# Nanobody variants against a bacterial phospholipase D-like domain-containing protein

The target was a bacterial phospholipase D-like domain-containing protein: MSFETRRIFKSAVTSQNLIRELLQMMLLGELLAPGGERAWLVSPWISNVVLFDNRAGGFGSINPEWGSREIRLVEVLTDVMARGTALGIATSLDDHNDPLIDALTTAADEAGLTGKLCVVRRQHLHIKGLLLKRGLLTGSMNLTYNGLELNDEMVVYDTTPKTLAEARINFESYVGAAA

The starting nanobody, numbered sequentially rather than by an antibody scheme, was: QVQLQESGGGLVQPGGSLRLSCAASGFTFSSDYMYWVRQAPEKGLEWVSTIKADGSKTYYKDSVKGRFTVSRDNAKNTLYLQMNSLKPEDAAQYYCAKGGDDTVYTYAPGPQFAYRGQGTQVTVSS

Predicted starting complex, target first:
Amino acid sequence: MSFETRRIFKSAVTSQNLIRELLQMMLLGELLAPGGERAWLVSPWISNVVLFDNRAGGFGSINPEWGSREIRLVEVLTDVMARGTALGIATSLDDHNDPLIDALTTAADEAGLTGKLCVVRRQHLHIKGLLLKRGLLTGSMNLTYNGLELNDEMVVYDTTPKTLAEARINFESYVGAAA
Amino acid sequence: QVQLQESGGGLVQPGGSLRLSCAASGFTFSSDYMYWVRQAPEKGLEWVSTIKADGSKTYYKDSVKGRFTVSRDNAKNTLYLQMNSLKPEDAAQYYCAKGGDDTVYTYAPGPQFAYRGQGTQVTVSS
């Protein structure tokens, strides 16, 4: 496989589904091959957005607990952790983030996943990234309804080992530097 | 220079109550999230509770929800932890903590806290 870096533009003219499908592919890949290094979701603003439409049952083999309904970010992230991948969340201090953080920490506590979740809030966070062991998505997009549905956005999908390692060093510093 | 000083620990019977205090100086207390963490002998540091800078939002480790209440008095630069219905597993050295200047933690397993005090001991006798 020779793909290392791909730029994806979203506008009112292009399909919004390209970025959503990429997010789905990345997260499904993590669900199917869990473990390894901590996953990072970094966004100044983040909401509990719909990621999978399972009303027709197309994703039933991935998680039978999902049922015939829309599947939101908190449920996907909880399943990622339940299957063995540790997760770090970094957001800004904006109160917009409280509902997602409250839902995710509640879900982690109820599922006995306290040791798999770290949430940090940073005063000057402007970086947007999803770092998984197999890929990094960066760019302009907050993980919110506006980012997925309404805004003009550009994202970069990168599988280059050096790029992933550099992102990991930066994101891991959010917890290590505080110690 | 950041300084945090915990007090209010002691020996209590199971089911008893204690109120911990933390006096803060050397930073703008009212601008920072504050934390309670604890450490039992030969165990790692364990997150207990977080409170938002203005006191409007609180977070708790599941095992202490309903029993512990974190609060703050920004006029006195003081953080509090009211501990009710204490259990033997709550026995630990308790610390108040803050993150670094640019980082605020609202939920963290095994704390990565830049600043904490000397701690105050809570002992729950059988």

All structures and outcomes described here were computed, and none reflects a measured affinity.

1. Tyr105→Val + Tyr107→Arg, in CDR3 of the nanobody, was predicted to be harmful relative to the starting design, which served as the first template. Two aromatic side chains gave way to a small branched one and a cationic one. Neither design could be placed reliably on the target, so the effect could not be traced to any contact or to either replacement alone.

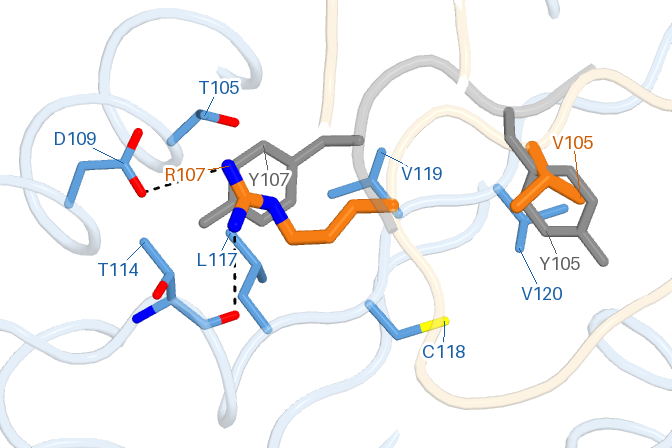
Tyr105→Val + Tyr107→Arg is shown with old side chains in gray, new ones in orange and target residues, including Thr105, Asp109, Leu117 and Val120, in blue. Only one of the repeated predictions is pictured each time, with dashes for its possible hydrogen bonds; the text follows the consensus of the predictions, so the two can differ.

2. Lys57→Arg, in CDR2, was predicted to be harmless but brought no clear gain. Both side chains are long and positively charged, which may explain the similar result, although the binding geometry remained uncertain. The template kept its lysine.

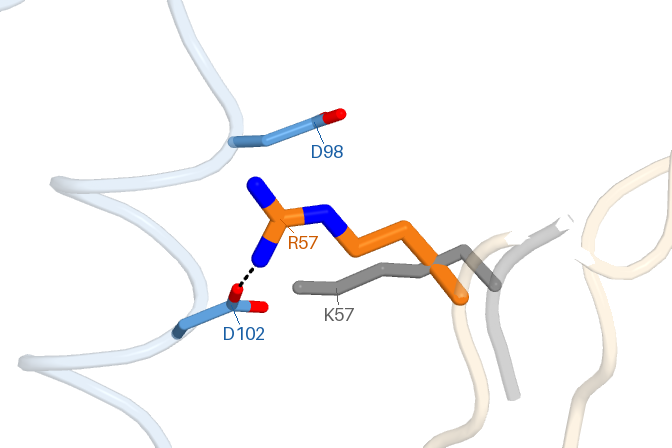
Lys57→Arg is shown with target Asp98 and Asp102.

3. For Tyr105→Glu, the predicted effect was negative, and the template was unchanged. This replacement put a flexible acid in place of an aromatic ring in CDR3. Loss of hydrophobic surface was a possible cause, but there was no dependable model of the complex to support it.

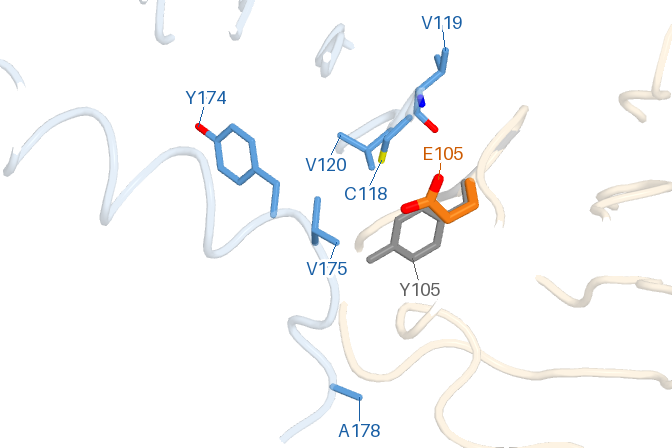
Tyr105→Glu is shown with target residues including Val120, Tyr174 and Val175.

4. Asp102→Asn + Thr106→Ile, both in CDR3, was expected to enhance affinity greatly and became the template. The nanobody now took up a well-defined position on the target. Its Asn102 lay against target Gln123, forming one hydrogen bond between the two backbones and another besides. Its Ile106 rested on target Val119, also with a main-chain hydrogen bond. Isoleucine favors extended conformations and plausibly suited this hydrophobic target strand, while an amide, unlike a carboxylate, can both donate and accept hydrogen bonds. Because the replacements came together, neither could be credited alone.

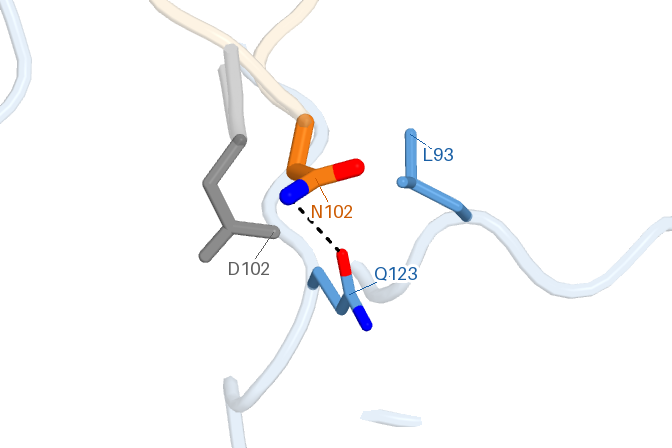
Asp102→Asn is shown with target Leu93 and Gln123, with the old binder superimposed on the new pose.

5. Tyr107→Arg + Pro111→Ala, in CDR3, was predicted to be severely damaging and was not retained. Nanobody Tyr107 had contacted target Thr105, Thr114 and Leu117 and hydrogen-bonded to the backbone of that Thr105. Arginine kept the packing but lost this bond, while gaining a salt bridge to target Asp109 and a main-chain bond to target Val119. Position 111 exchanged target Gly176 for Val175. Elsewhere, nanobody Thr103 engaged target Arg122, and nanobody Ile106 took over from Val104 against target Arg121. The new contacts apparently did not compensate for what was lost, although this design alone could not separate the two replacements.

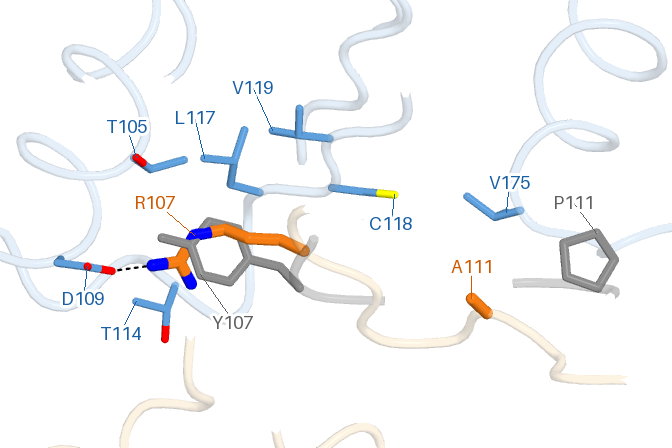
Tyr107→Arg + Pro111→Ala is shown with target residues including Thr105, Asp109, Val119 and Val175.

6. Tyr59→Met, in CDR2, was expected to reduce affinity sharply. The tyrosine had leaned on Thr105 in a target helix, whereas methionine made no persistent contact with the target. A rigid ring may have offered a surface that the flexible chain could not, and tyrosine stayed in the template.

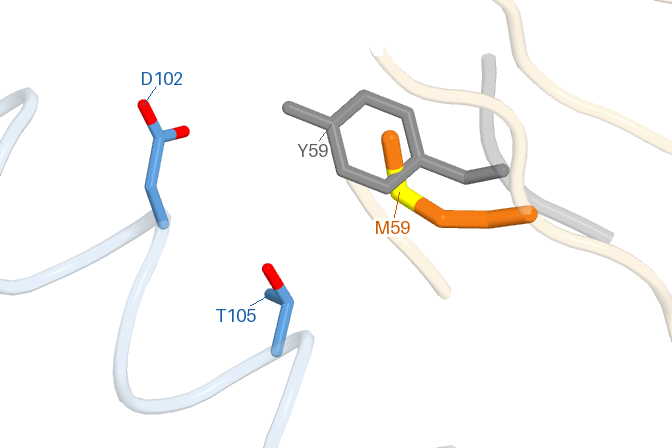
Tyr59→Met is shown with target Asp102 and Thr105.

7. The predicted effect of Asn102→Asp + Tyr107→His was strongly negative, so neither was carried forward. The aspartate preserved the main-chain bond to target Gln123 but lost the other hydrogen bond and the packing there. The histidine still contacted target Thr105, Thr114 and Leu117, but hydrogen-bonded to target Asp109 instead of the Thr105 backbone. Nanobody Val104 also ceased to pack against target Arg121. Either replacement could have contributed.

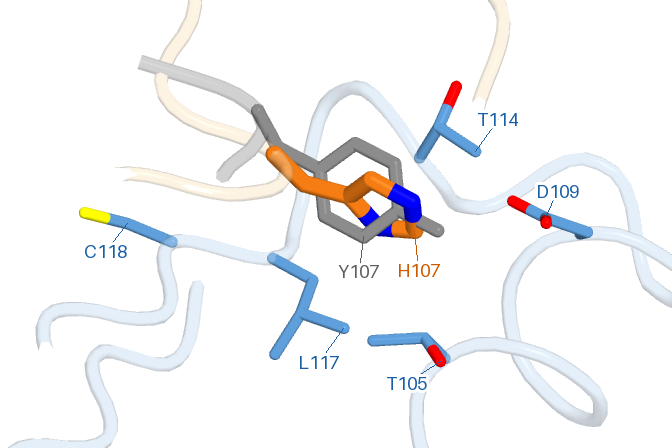
Tyr107→His is shown with target Thr105, Asp109, Thr114, Leu117 and Cys118.

8. Tyr107→His on its own was predicted to be very harmful and was set aside. Histidine retained the same packing partners without the bond to the backbone of target Thr105, and nanobody Val104 again lost its packing with target Arg121. The shorter ring probably could not reach as far as the tyrosine hydroxyl. This replacement was thus sufficient for a large penalty, leaving the share of the aspartate in design 7 unresolved.

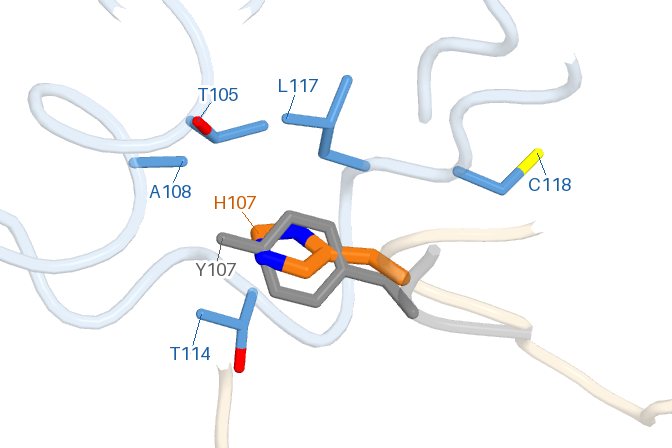
Tyr107→His is shown with target Thr105, Ala108, Thr114, Leu117 and Cys118.

9. Tyr107→Trp was expected to reduce affinity substantially, and the template stood. The larger ring extended the packing to target Ala108 and Asp109, and a main-chain bond formed with target Val119. However, the bond to the backbone of target Thr105 disappeared, as did the packing of nanobody Val104 against target Arg121. The arginine, histidine and tryptophan designs all shared these losses, suggesting that the precise fit of tyrosine and its hydroxyl mattered more than the breadth of contact.

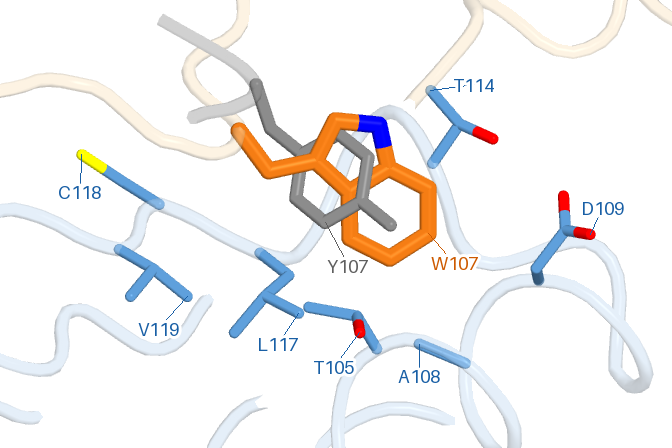
Tyr107→Trp is shown with target residues including Thr105, Ala108, Asp109 and Val119.

10. Asn102→Ile was predicted to be damaging and was not adopted. Isoleucine maintained both the packing and the main-chain bond with target Gln123, but its hydrocarbon side chain could not supply the additional hydrogen bond. Nanobody Val104 also lost its packing with target Arg121. A neutral polar side chain therefore seemed the better partner for this loop glutamine.

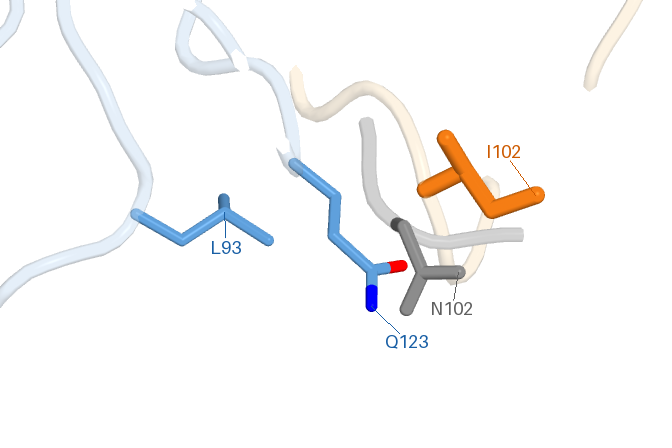
Asn102→Ile is shown with target Leu93 and Gln123.

11. Pro111→Ala alone was predicted to be helpful and entered the template. Proline had rested against target Gly176, whereas alanine only grazed target Val175, so the local contacts did not explain the gain. Farther away, nanobody framework residue Asp62 acquired hydrogen bonds to target Leu113 and Thr114, although nanobody Val104 lost its packing with target Arg121. Removing the proline constraint may have let the nanobody settle differently. The result also pointed to the arginine as the likely liability in design 5, and suggested that the Val104 packing was dispensable.

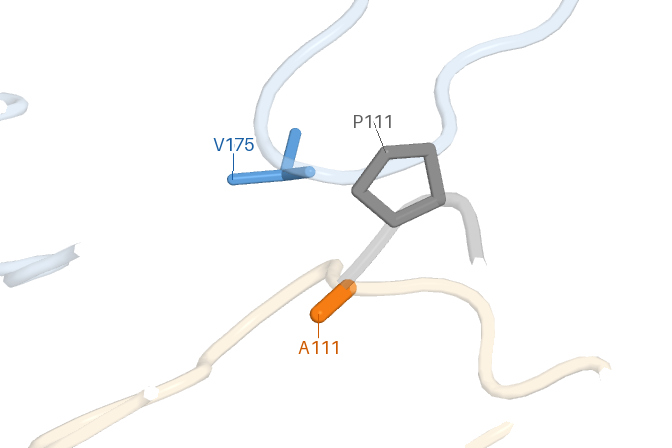
Pro111→Ala is shown with target Val175, with the old binder superimposed on the new pose.

12. For Tyr105→Pro, the predicted effect was strongly negative, and tyrosine was kept. Its ring had contacted target Val120, and it had hydrogen-bonded to the backbone of target Tyr174. Proline did neither, touching target Ala178 instead. Nanobody Asp62 also lost contacts with target Gly112, Leu113 and Thr114. Gains elsewhere, including a salt bridge from nanobody Lys52 to target Asp98, did not offset this. Proline lacks the reach of tyrosine and may also have strained this extended part of CDR3.

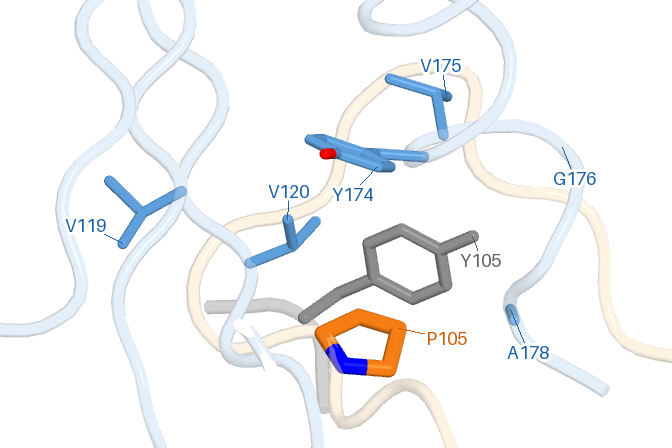
Tyr105→Pro is shown with target residues including Val120, Tyr174 and Ala178.

13. Asp101→Arg + Gln112→Tyr, in CDR3, was predicted to be harmful and left the template unchanged. Position 101 made only marginal contact with target Gln123, whichever charge it carried. Position 112 kept its main-chain bond to target Val175 and its packing against target Gly176. These contacts did not account for the decline, and neither replacement was examined alone.

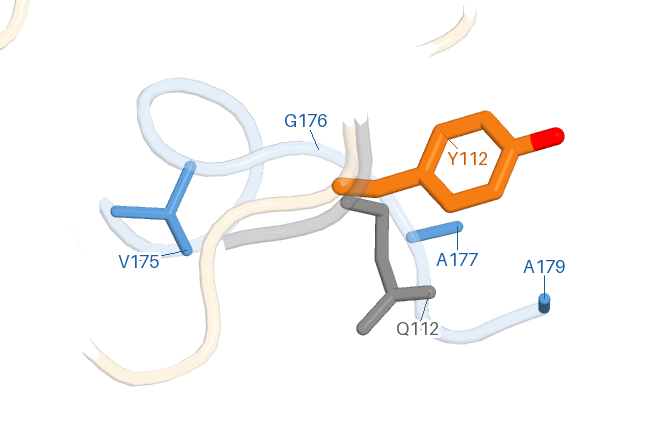
Gln112→Tyr is shown with target Val175, Gly176, Ala177 and Ala179.

14. Gly110→Trp, in CDR3, was predicted to be advantageous and gave the next template. Glycine had scarcely reached target Val175, whereas tryptophan lay against target Arg38, Ala86, Leu87, Lys116, Leu117, Cys118 and Val175. The indole probably covered a largely nonpolar patch that had been left unused, to which the aliphatic portions of arginine and lysine could also contribute.

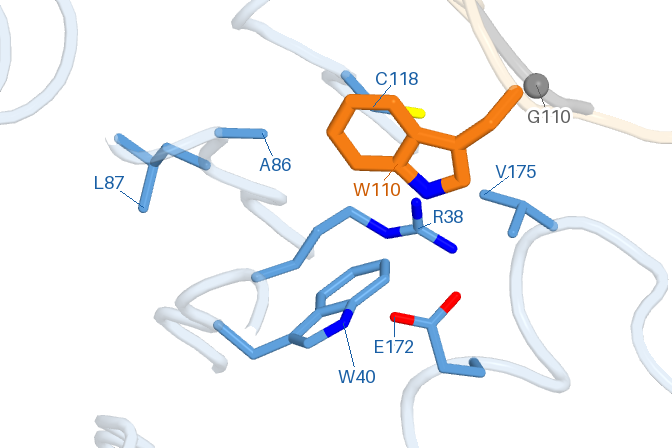
Gly110→Trp is shown with target residues including Arg38, Trp40, Ala86, Leu87, Cys118 and Val175.

15. Tyr59→Leu was expected to reduce affinity greatly and was not retained. Like methionine, leucine made no lasting contact with the target. In this template, however, the tyrosine itself only brushed target Thr105, so direct contact hardly explained so large an effect. The ring may instead have helped to support the nanobody's own binding surface.

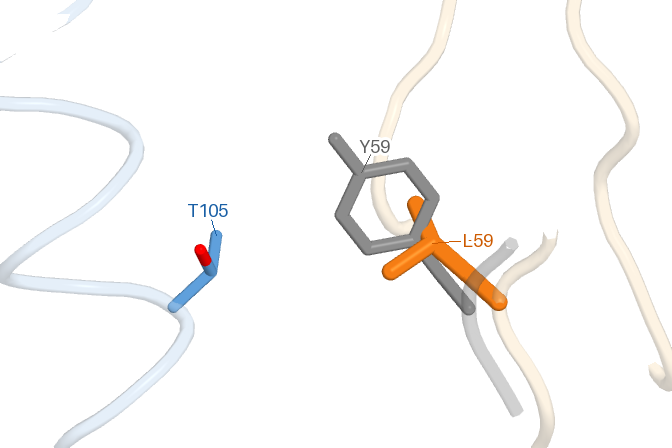
Tyr59→Leu is shown with target Thr105.

Design 14 was the best overall. It carried Asp102→Asn + Thr106→Ile + Gly110→Trp + Pro111→Ala, which together were predicted to be highly advantageous relative to the start, and its interface was modelled with confidence.

Its sequence was: QVQLQESGGGLVQPGGSLRLSCAASGFTFSSDYMYWVRQAPEKGLEWVSTIKADGSKTYYKDSVKGRFTVSRDNAKNTLYLQMNSLKPEDAAQYYCAKGGDNTVYIYAPWAQFAYRGQGTQVTVSS

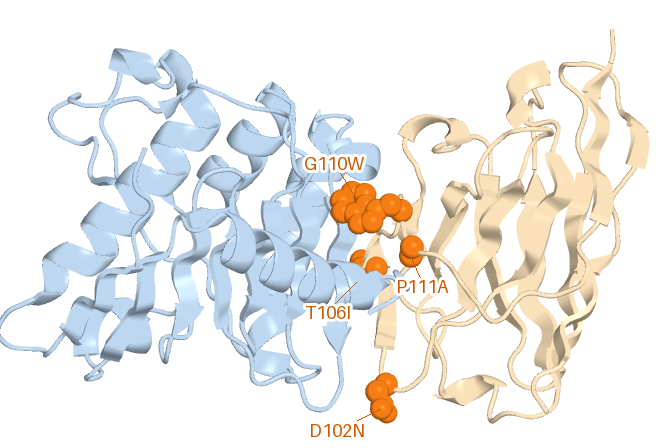
The whole final complex is shown with the target in pale blue, the nanobody in pale orange and the side chains that differ from the start as orange spheres.

Taken together, the predictions favored an extended CDR3 running alongside a target strand and the loop that follows it. In the final model, nanobody Asn102 formed a main-chain bond with target Gln123, Val104 with target Arg121, and Ile106 and Tyr107 with target Val119. A neutral amide at 102 and a branched hydrophobic residue at 106 were favored as a pair, although the extra hydrogen bond of Asn102 was absent from the final model. Tyrosine was preferred at nanobody positions 105 and 107, where it combined packing with a hydrogen bond to the target backbone. A large aromatic residue suited position 110, and alanine was preferred to proline at 111.

Outside CDR3, the predictions favored tyrosine at nanobody position 59, while lysine and arginine were comparable at 57 in the starting design. In the final model, nanobody Lys57 and Lys65 formed salt bridges with target Asp102 and Asp109, respectively, and nanobody Asp62 hydrogen-bonded to target Leu113 and Thr114. The predictions argued against methionine or leucine at nanobody position 59, isoleucine at 102, glutamate or proline at 105, and histidine, tryptophan or probably arginine at 107. They also disfavored the combinations Tyr105→Val + Tyr107→Arg and Asp101→Arg + Gln112→Tyr.